The target was 30S ribosomal protein S24e.

Target sequence: MWGEKMEIIIQEEKYNPFLKRKELKILAKHENEPTPSKEMIKNFLREKFGVDDSQIEIDFILSRVGLPESFIKAKIYDEKREVKKVEAQPTQSGEGAKQ

Starting nanobody, numbered sequentially along the chain: QVQLVESGGGLAQAGGSLRLSCAASGRTDSNYSAAWFRQPPGKEREFVAAGLSTGGGTYYADSVKGRFTISRDNAKNTVYLQMNSLKPEDTAVYYCAALLLEPGDYNRFDLYWGQGTQVTVSS

Co-folded model of the target and the binder:
């Protein structure tokens, strides 16, 4: 018997060279564990991509009702960003209109 | 399958030191990321330190920088957390974690946890 195991699967990785960021879709299977925390996901992203917290943006973590699965959307920027009071990179300009 | 066993926890006085160990068994070789998390009483599990796979460096939570050091001995397949200048707020169950690539699938990773070791720091 031993600690719990969480499977973390990158389902999609796309690079946006215009915004200088990776855009990720991640599935976590977390039997016997609650929904993964932001810190757990950040630890995974730091290891996989060699980045720190100022380059990571977690858009959401969405758990499936009744299933030990969570869907994560995240972004990894090439450059470090200010974490406190993110200057509005105008978030609305990207909504719904990009290819 | 990987098993992680923590040891080295216990009671310490403020200002003291402890060294935690995390021995990994199962897959014996490999270049894997190791991390320490802790769960203080009544709080959620929080990040403490990470030693990324080869060439990736080390990372620390702000609350432990300068006091804690993560290291590893790959020959013994063991990860360490040296905790110096201990404070009562360091009281927690400490968990070792390992992140490994799933064989045969470069987009799938397995995150394993140990069962935890209690650290209690009294004033």
């Amino acid at each position: 018997m031993w600690g719990e195991k969480m499977e973390i699967i990158i389902q999609e990785e796309k690079y946006n060279p215009f915004l200088k960021r990776k855009e990720l879709k991640i599935l976590a299977k977390h039997e016997n564990e609650p929904t993964p925390s932001k810190e757990m996901i950040k630890n995974f992203l730091r290891e996989k991509f060699g980045v720190d917290d100022s380059q990571i943006e977690i858009d959401f973590i969405l758990s499936r009702v009744g299933l030990p699965e969570s869907f994560i959307k995240a972004k990894i920027y090439d450059e470090k960003r200010e974490v406190k009071k993110v200057e509005a990179q105008p978030t609305q300009s990207g909504e719904g209109a990009k290819q | 399958q990987v098993q992680l066993v923590e040891s080295g926890g216990g009671l310490a006085q403020a200002g003291g030191s402890l060294r935690l160990s995390c021995a990994a068994s199962g897959r014996t070789d490999s270049n894997y990321s190791a991390a320490w998390f802790r769960q203080p009483p009544g709080k959620e599990r929080e990040f403490v330190a990470a030693g990324l796979s080869t060439g990736g460096g080390t990372y620390y939570a702000d609350s432990v920088k300068g006091r804690f050091t993560i290291s590893r001995d790959n020959a013994k397949n063991t990860v360490y957390l040296q905790m110096n200048s201990l404070k009562p707020e360091d009281t927690a169950v400490y968990y070792c974690a390992a992140l490994l690539l799933e064989p045969g699938d470069y987009n799938r990773f397995d995150l394993y946890w140990g069962q935890g070791t209690q650290v209690t720091v009294s004033s």

All structures and outcomes described here were computed, with each design judged at its predicted binding interface, and none was measured.

## Step 1: N107S and F109L

Together, N107S and F109L rendered the binder less potent in the prediction. Both positions lie in CDR3, where the substitutions shortened a polar side chain and replaced an aromatic ring with an aliphatic branch. Neither the starting design nor the variant settled reliably on the target, so there were no contacts to explain the difference. The starting design was kept.

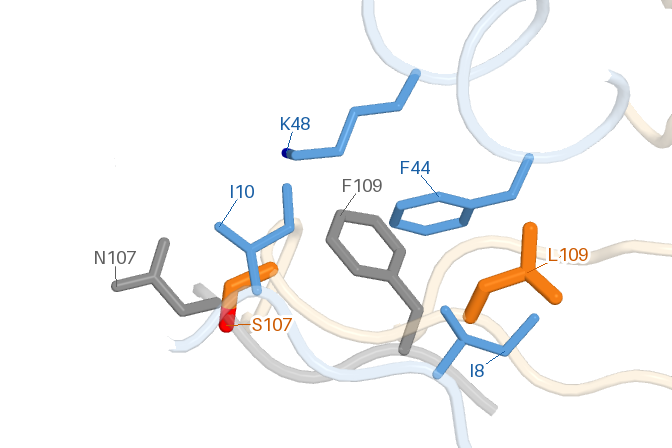
F109L and N107S are shown with target I8, I10, F44 and K48, with old side chains in gray, new ones in orange and target residues in blue. Each close-up shows one of several predicted models, with close polar atoms joined by dashes; a bond that most other predictions lack is treated as absent in the text.

## Step 2: F109Y

For the binder carrying F109Y, predicted association was strongly favored over the starting design. A defined pose emerged, in which Y109 of CDR3 made a main-chain hydrogen bond with I8 in a target strand and laid its side chain against F44 and K48 in a target helix.

Tyrosine plausibly suited this spot because its ring could cover nonpolar surface while its hydroxyl tolerated water and the nearby lysine charge. The hydroxyl showed no hydrogen bond of its own to the target, however, so the contacts did not fully explain so large an effect. F109Y was carried forward.

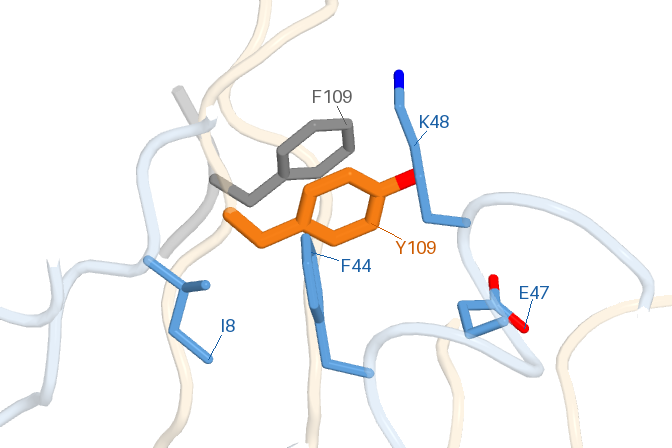
F109Y is shown with target I8, F44, E47 and K48.

## Step 3: D110Y and L111Y

Introduced into this binder, D110Y and L111Y were a predicted improvement for binding. In CDR3, D110 had formed a salt bridge with target K5 but also sat close to the like charge of target E7. Y110 rested against both, giving up the salt bridge and removing the likely repulsion.

Binder L111 had leaned on target M6 and M40. Y111 kept the main-chain bond to M6, packed against target I8 and M40, and hydrogen-bonded to target N43 and the backbone of M40. Binder R108 and W113 also gained packing on the target strand. Either tyrosine could have supplied the benefit, and both were carried forward.

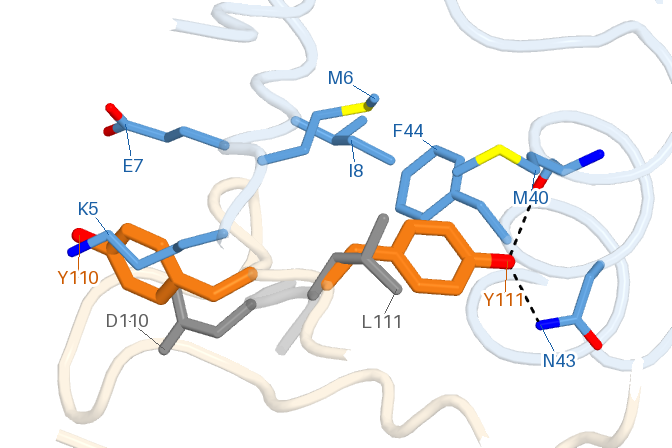
L111Y and D110Y are shown with target K5, M6, E7, I8, M40, N43 and F44.

## Step 4: G26D

When it came to G26D, predicted binding stayed about where it was. This CDR1 position made no lasting contact with the target as either glycine or aspartate, so the added charge apparently had nothing to act on. The substitution was not kept.

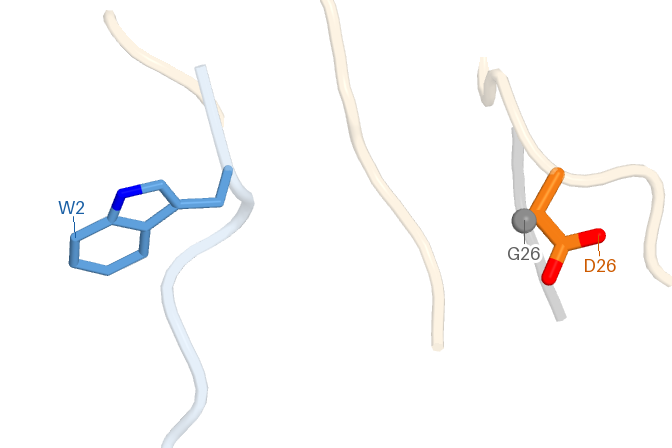
G26D is shown with target W2.

## Step 5: S53A and Y111H

S53A and Y111H rendered the binder far less potent in the model. In CDR2, A53 retained the backbone hydrogen bond to target E47 but lost the one made by the serine hydroxyl. In CDR3, H111 still paired with target M6 and touched M40, but lost the packing on I8 and the hydrogen bonds to N43 and the M40 backbone.

Histidine was probably too short to span the space between the target's strand and helix as tyrosine had, though the two substitutions could not be separated. A new hydrogen bond from binder Y109 to target K48 did not compensate, and the step 3 design remained the best so far.

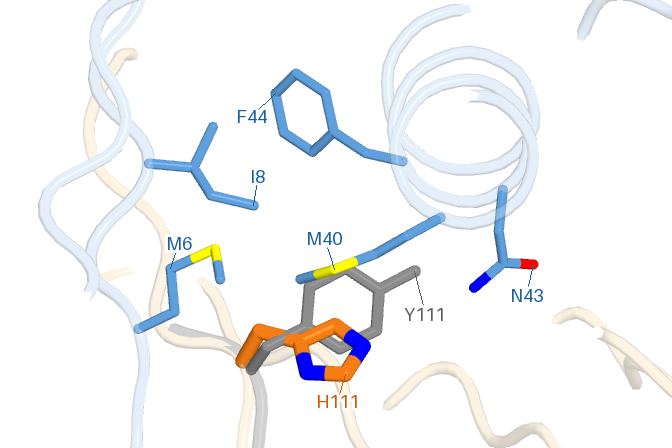
Y111H is shown with target M6, I8, M40, N43 and F44.

## Step 6: S33A and R108K

For the binder carrying S33A and R108K, predicted association was on par with the best design so far. Position 33 in CDR1 lay against target E47 with or without its hydroxyl. In CDR3, R108 had packed on target E7 and I9 and formed a salt bridge with E7, whereas K108 kept only the I9 contact.

Binder F37, L52 and Y59 also lost some packing. The contacts did not explain why these losses cost so little, but the salt bridge seemed dispensable here. Neither substitution was kept.

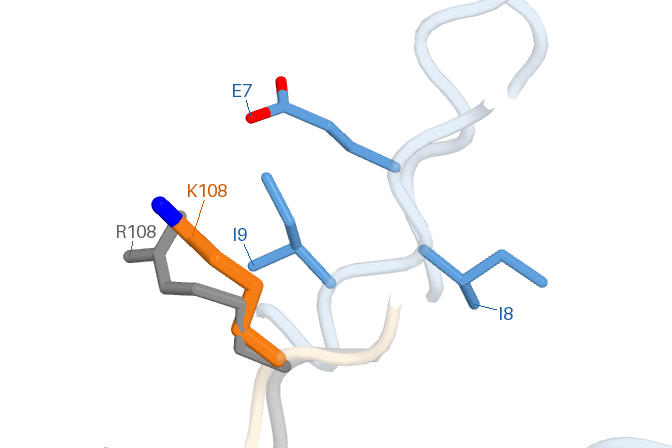
R108K is shown with target E7, I8 and I9, with the old binder laid onto the new pose.

## Step 7: A50H and L99N

In this binder, A50H and L99N were a large predicted setback. A50 in CDR2 had only grazed target N43, while H50 packed against it and hydrogen-bonded to target N43 and R46. In CDR3, L99 had rested on target F44 and E47, which N99 scarcely reached.

A polar amide is a poor replacement for leucine beside a phenylalanine ring, and that loss may have outweighed the new bonds. The bulkier histidine could also have been at fault. Both were dropped.

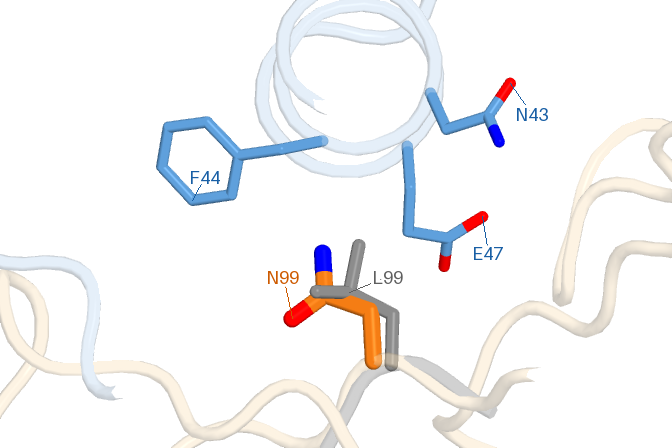
L99N is shown with target N43, F44 and E47.

## Step 8: Y109W and Y111F

With Y109W and Y111F, predicted binding got much worse. Both CDR3 residues kept their main-chain bonds to the target strand. W109 added target E47 to its existing contacts with F44 and K48. F111 packed on target M6, I8, M40 and N43 but, lacking a hydroxyl, no longer hydrogen-bonded to the helix.

Broader packing was thus no guarantee of a better design. The missing hydroxyl, an awkward fit of the larger indole, or both could have been responsible. The tyrosines stayed.

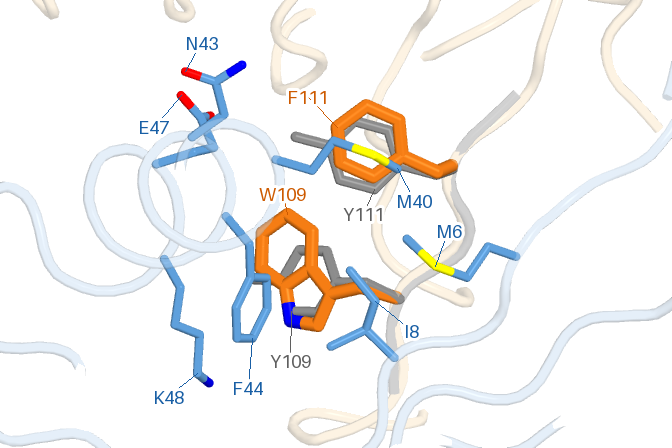
Y111F and Y109W are shown with target M6, I8, M40, N43, F44, E47 and K48.

## Step 9: A34P and L100V

A34P and L100V rendered the binder more potent in the prediction. Neither position 34 in CDR1 nor position 100 in CDR3 touched the target consistently, before or after. Elsewhere, binder Q115 gained packing on target W2, while binder F37, Y59 and W113 each gave some up.

These shifts offered no clear explanation. Proline and the β-branched valine both restrict the backbone, so they may have helped indirectly by shaping the loops. The pair was carried forward in the new best design so far.

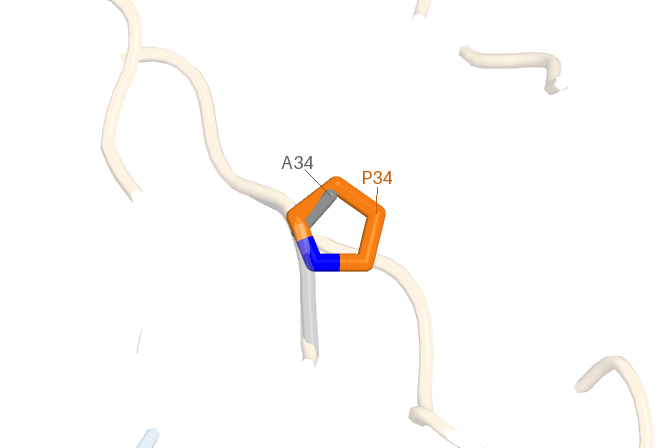
A34P is shown, with no target residue close enough to be drawn.

## Step 10: S53A and Y110D

For the binder carrying S53A and Y110D, predicted association was disfavored relative to the best design so far. A53 again lost the side-chain hydrogen bond to target E47. D110 regained its salt bridge with target K5, but also its uncomfortable proximity to target E7, and binder R108 now approached the like charge of K5.

Further along, binder W113 lost its main-chain bonds to target G3 and E4, and Q115 left target W2. An acid at 110 may have loosened that end of the interface, although S53A could have contributed to the outcome. Neither was kept.

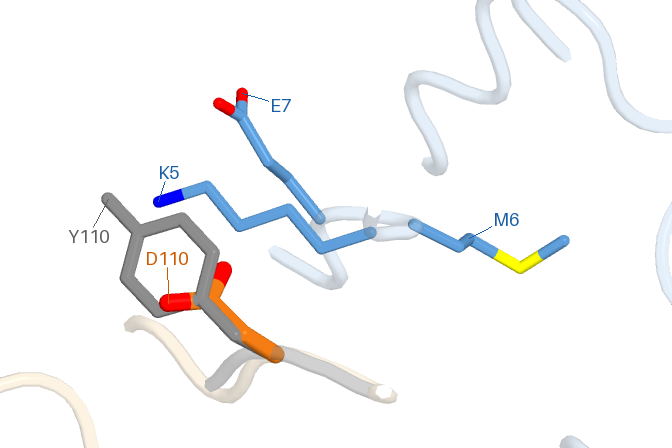
Y110D is shown with target K5, M6 and E7.

## Step 11: T54R

Introduced on its own, T54R was a neutral change for predicted binding. This CDR2 position found no steady partner on the target, even with the reach of arginine. Binder W113 lost its main-chain bond to target G3 at no evident cost. T54 was retained.

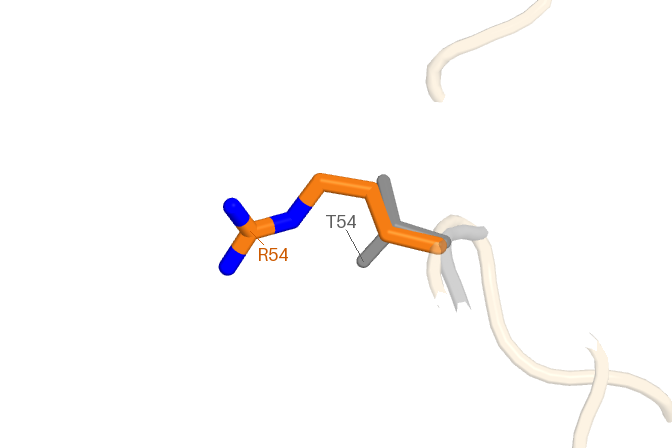
T54R is shown, with no target residue close enough to be drawn.

## Step 12: A35P and R108K

As for A35P with R108K, predicted binding got far worse. P35 in CDR1 pressed on target N43, which alanine had only brushed. K108 held the salt bridge to target E7 but lost the packing on E7 and I9. The whole pose shifted, taking binder S33 off target E47 and adding contacts that included a salt bridge from binder R45 to target E33.

Since R108K had been tolerated in step 6, albeit in a different background, suspicion fell mainly on the proline, which removes a backbone NH and may have distorted the binder. Both were discarded.

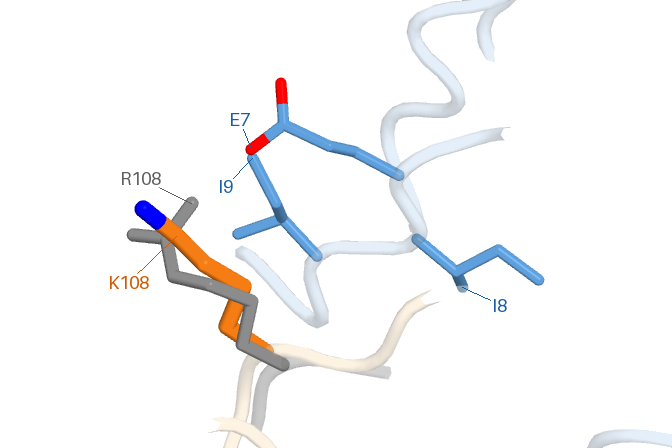
R108K is shown with target E7, I8 and I9.

## Step 13: Y111N and Y112D

Y111N and Y112D left the binder much less potent by prediction. Y111 had linked the target's strand and helix, and its CDR3 neighbor Y112 had lain against target K5. With small polar residues in place of both rings, the model no longer placed the binder with any confidence. The loss of so much packing surface was the likely cause, though neither position could be singled out. The step 9 design stood.

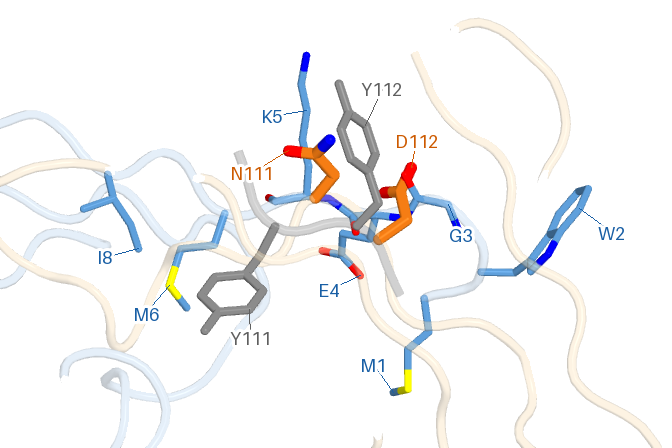
Y111N and Y112D are shown with target residues including K5, M6 and I8, with the variant laid onto the earlier design's pose.

## Step 14: L99T and Y110E

For the binder carrying L99T and Y110E, predicted association was strongly disfavored relative to the best design so far. The shorter T99 lost target E47 and only skimmed F44. E110 behaved like aspartate, pairing with target K5 while lying close to the negative charge of E7. Binder Y111 also lost its hydrogen bond to the target M40 backbone.

The result echoed steps 7 and 10, consistent with a preference for leucine at 99 and an uncharged ring at 110, without showing which mattered more. Neither substitution was kept.

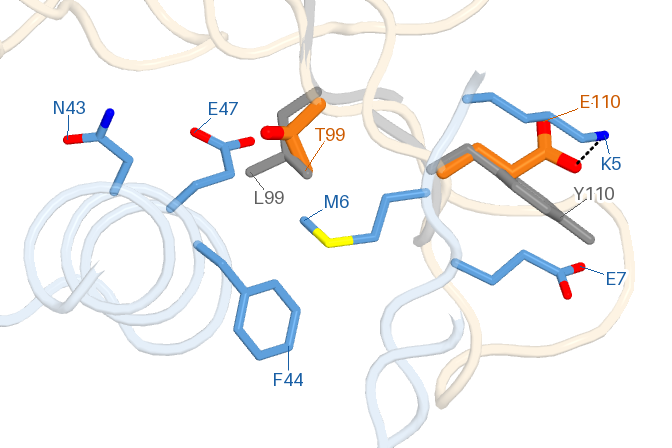
Y110E and L99T are shown with target K5, M6, E7, N43, F44 and E47.

## Step 15: Y59D and R108N

In the model, Y59D and R108N were a major setback for binding. Y59 in CDR2 had packed on target R46, whereas D59 lost that contact and sat near another acid, target D53. N108 offered target E7 a hydrogen bond in place of the salt bridge and the packing on E7 and I9.

The pose moved, and binder N107 lost both its main-chain bond and its packing with target I10. Repulsion at 59 and reduced reach at 108 were both plausible causes, and new polar contacts elsewhere did not make up the loss. The pair was dropped.

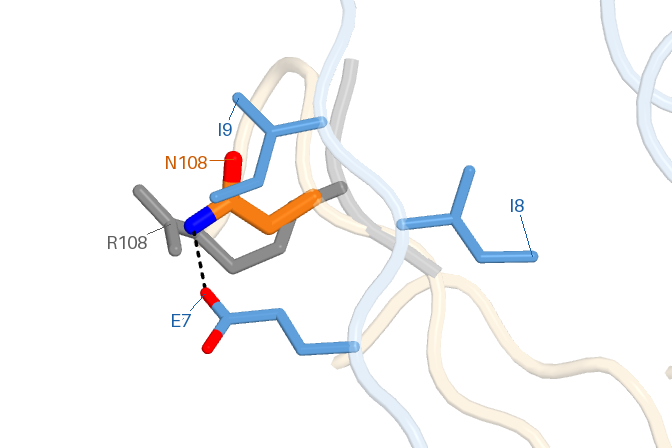
R108N is shown with target E7, I8 and I9.

## Step 16: S53A and Y111F

When it came to S53A with Y111F, predicted binding got worse. A53 held target E47 through its backbone alone. F111 kept its main-chain bond to target M6 and packed on M6 and M40, but lost I8 and the hydrogen bonds to N43 and the M40 backbone.

Each substitution removed just a hydroxyl, suggesting that at least one of these groups was useful. The decline was milder than with Y111H in step 5 or with Y109W and Y111F in step 8, though the backgrounds differed. Both hydroxyls were retained.

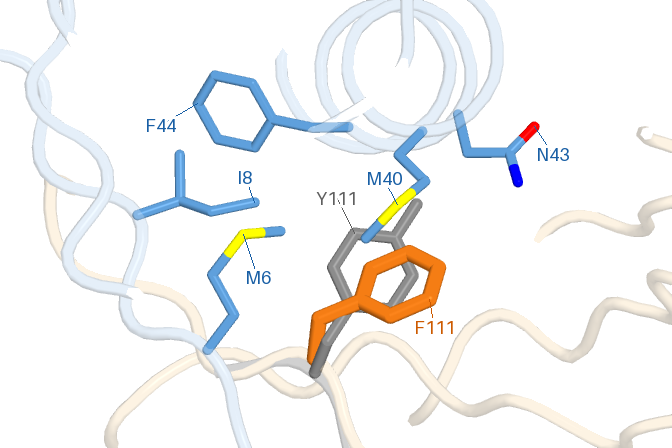
Y111F is shown with target M6, I8, M40, N43 and F44.

## Step 17: Y106V

Y106V rendered the binder neither more nor less potent in the prediction. This CDR3 residue hydrogen-bonded to target K48 through its backbone, which valine did equally well, so the ring appeared to add little. The substitution was not carried forward.

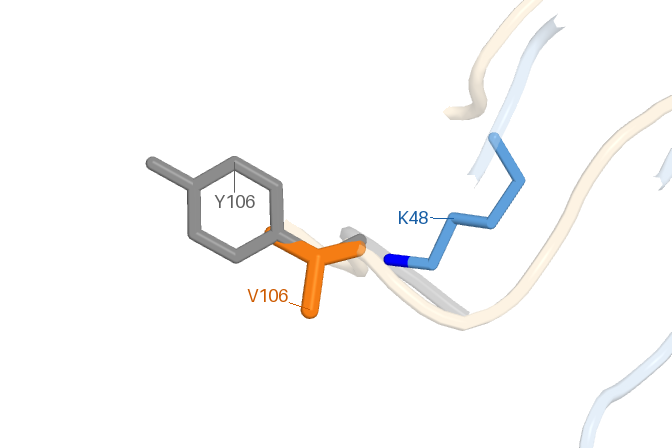
Y106V is shown with target K48.

## Step 18: T28I

For the binder carrying T28I, predicted association matched the best design so far. Neither side chain at this CDR1 position engaged the target steadily. As in step 11, binder W113 lost its bond to target G3 without an apparent penalty. T28 was retained.

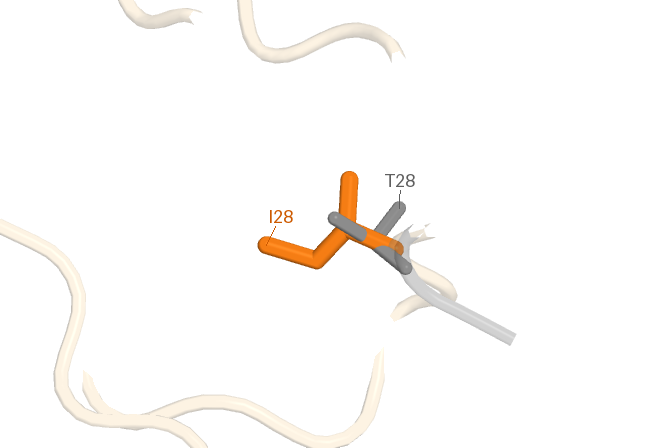
T28I is shown, with no target residue close enough to be drawn.

## The overall best design

The best design came from step 9 and carried A34P, L100V, F109Y, D110Y and L111Y. It had a confidently modelled interface and was predicted to bind far better than the start.

Final sequence: QVQLVESGGGLAQAGGSLRLSCAASGRTDSNYSPAWFRQPPGKEREFVAAGLSTGGGTYYADSVKGRFTISRDNAKNTVYLQMNSLKPEDTAVYYCAALVLEPGDYNRYYYYWGQGTQVTVSS

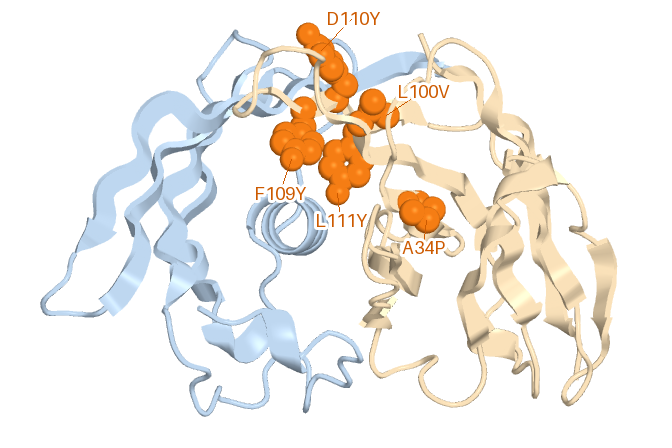
The whole final complex is shown with the target in pale blue, the binder in pale orange and the side chains that differ from the start as orange spheres.

## What this target wants from a binder

The predictions favored a CDR3 that ran alongside the target's N-terminal strand, with the backbones of binder N107, Y109, Y111 and the adjoining framework W113 pairing with target I10, I8, M6 and E4. From there, tyrosine at 109 reached target F44 and K48, the clearest single gain. The best designs also had tyrosine at 111, packing between target I8 and M40 and hydrogen-bonding to the helix, and an uncharged ring at 110 over the opposite charges of target K5 and E7.

Around that core, the favored binder kept leucine at 99 against target F44, a serine hydroxyl at 53 for target E47, tyrosines at 59 and 112 against target R46 and K5, and a long basic residue at 108. Proline at 34 and valine at 100 helped as a pair. Binder positions 26, 28, 54 and 106 were indifferent to the substitutions tried.

The predictions disfavored designs with acids at 59, 110 or 112, smaller polar residues at 99 or 111, phenylalanine at 111, tryptophan at 109, histidine at 50 or proline at 35. Each was tested alongside another substitution, so these are cautions about likely causes. Overall, the models favored preserving the backbone pairing and close tyrosine packing over trading them for extra salt bridges.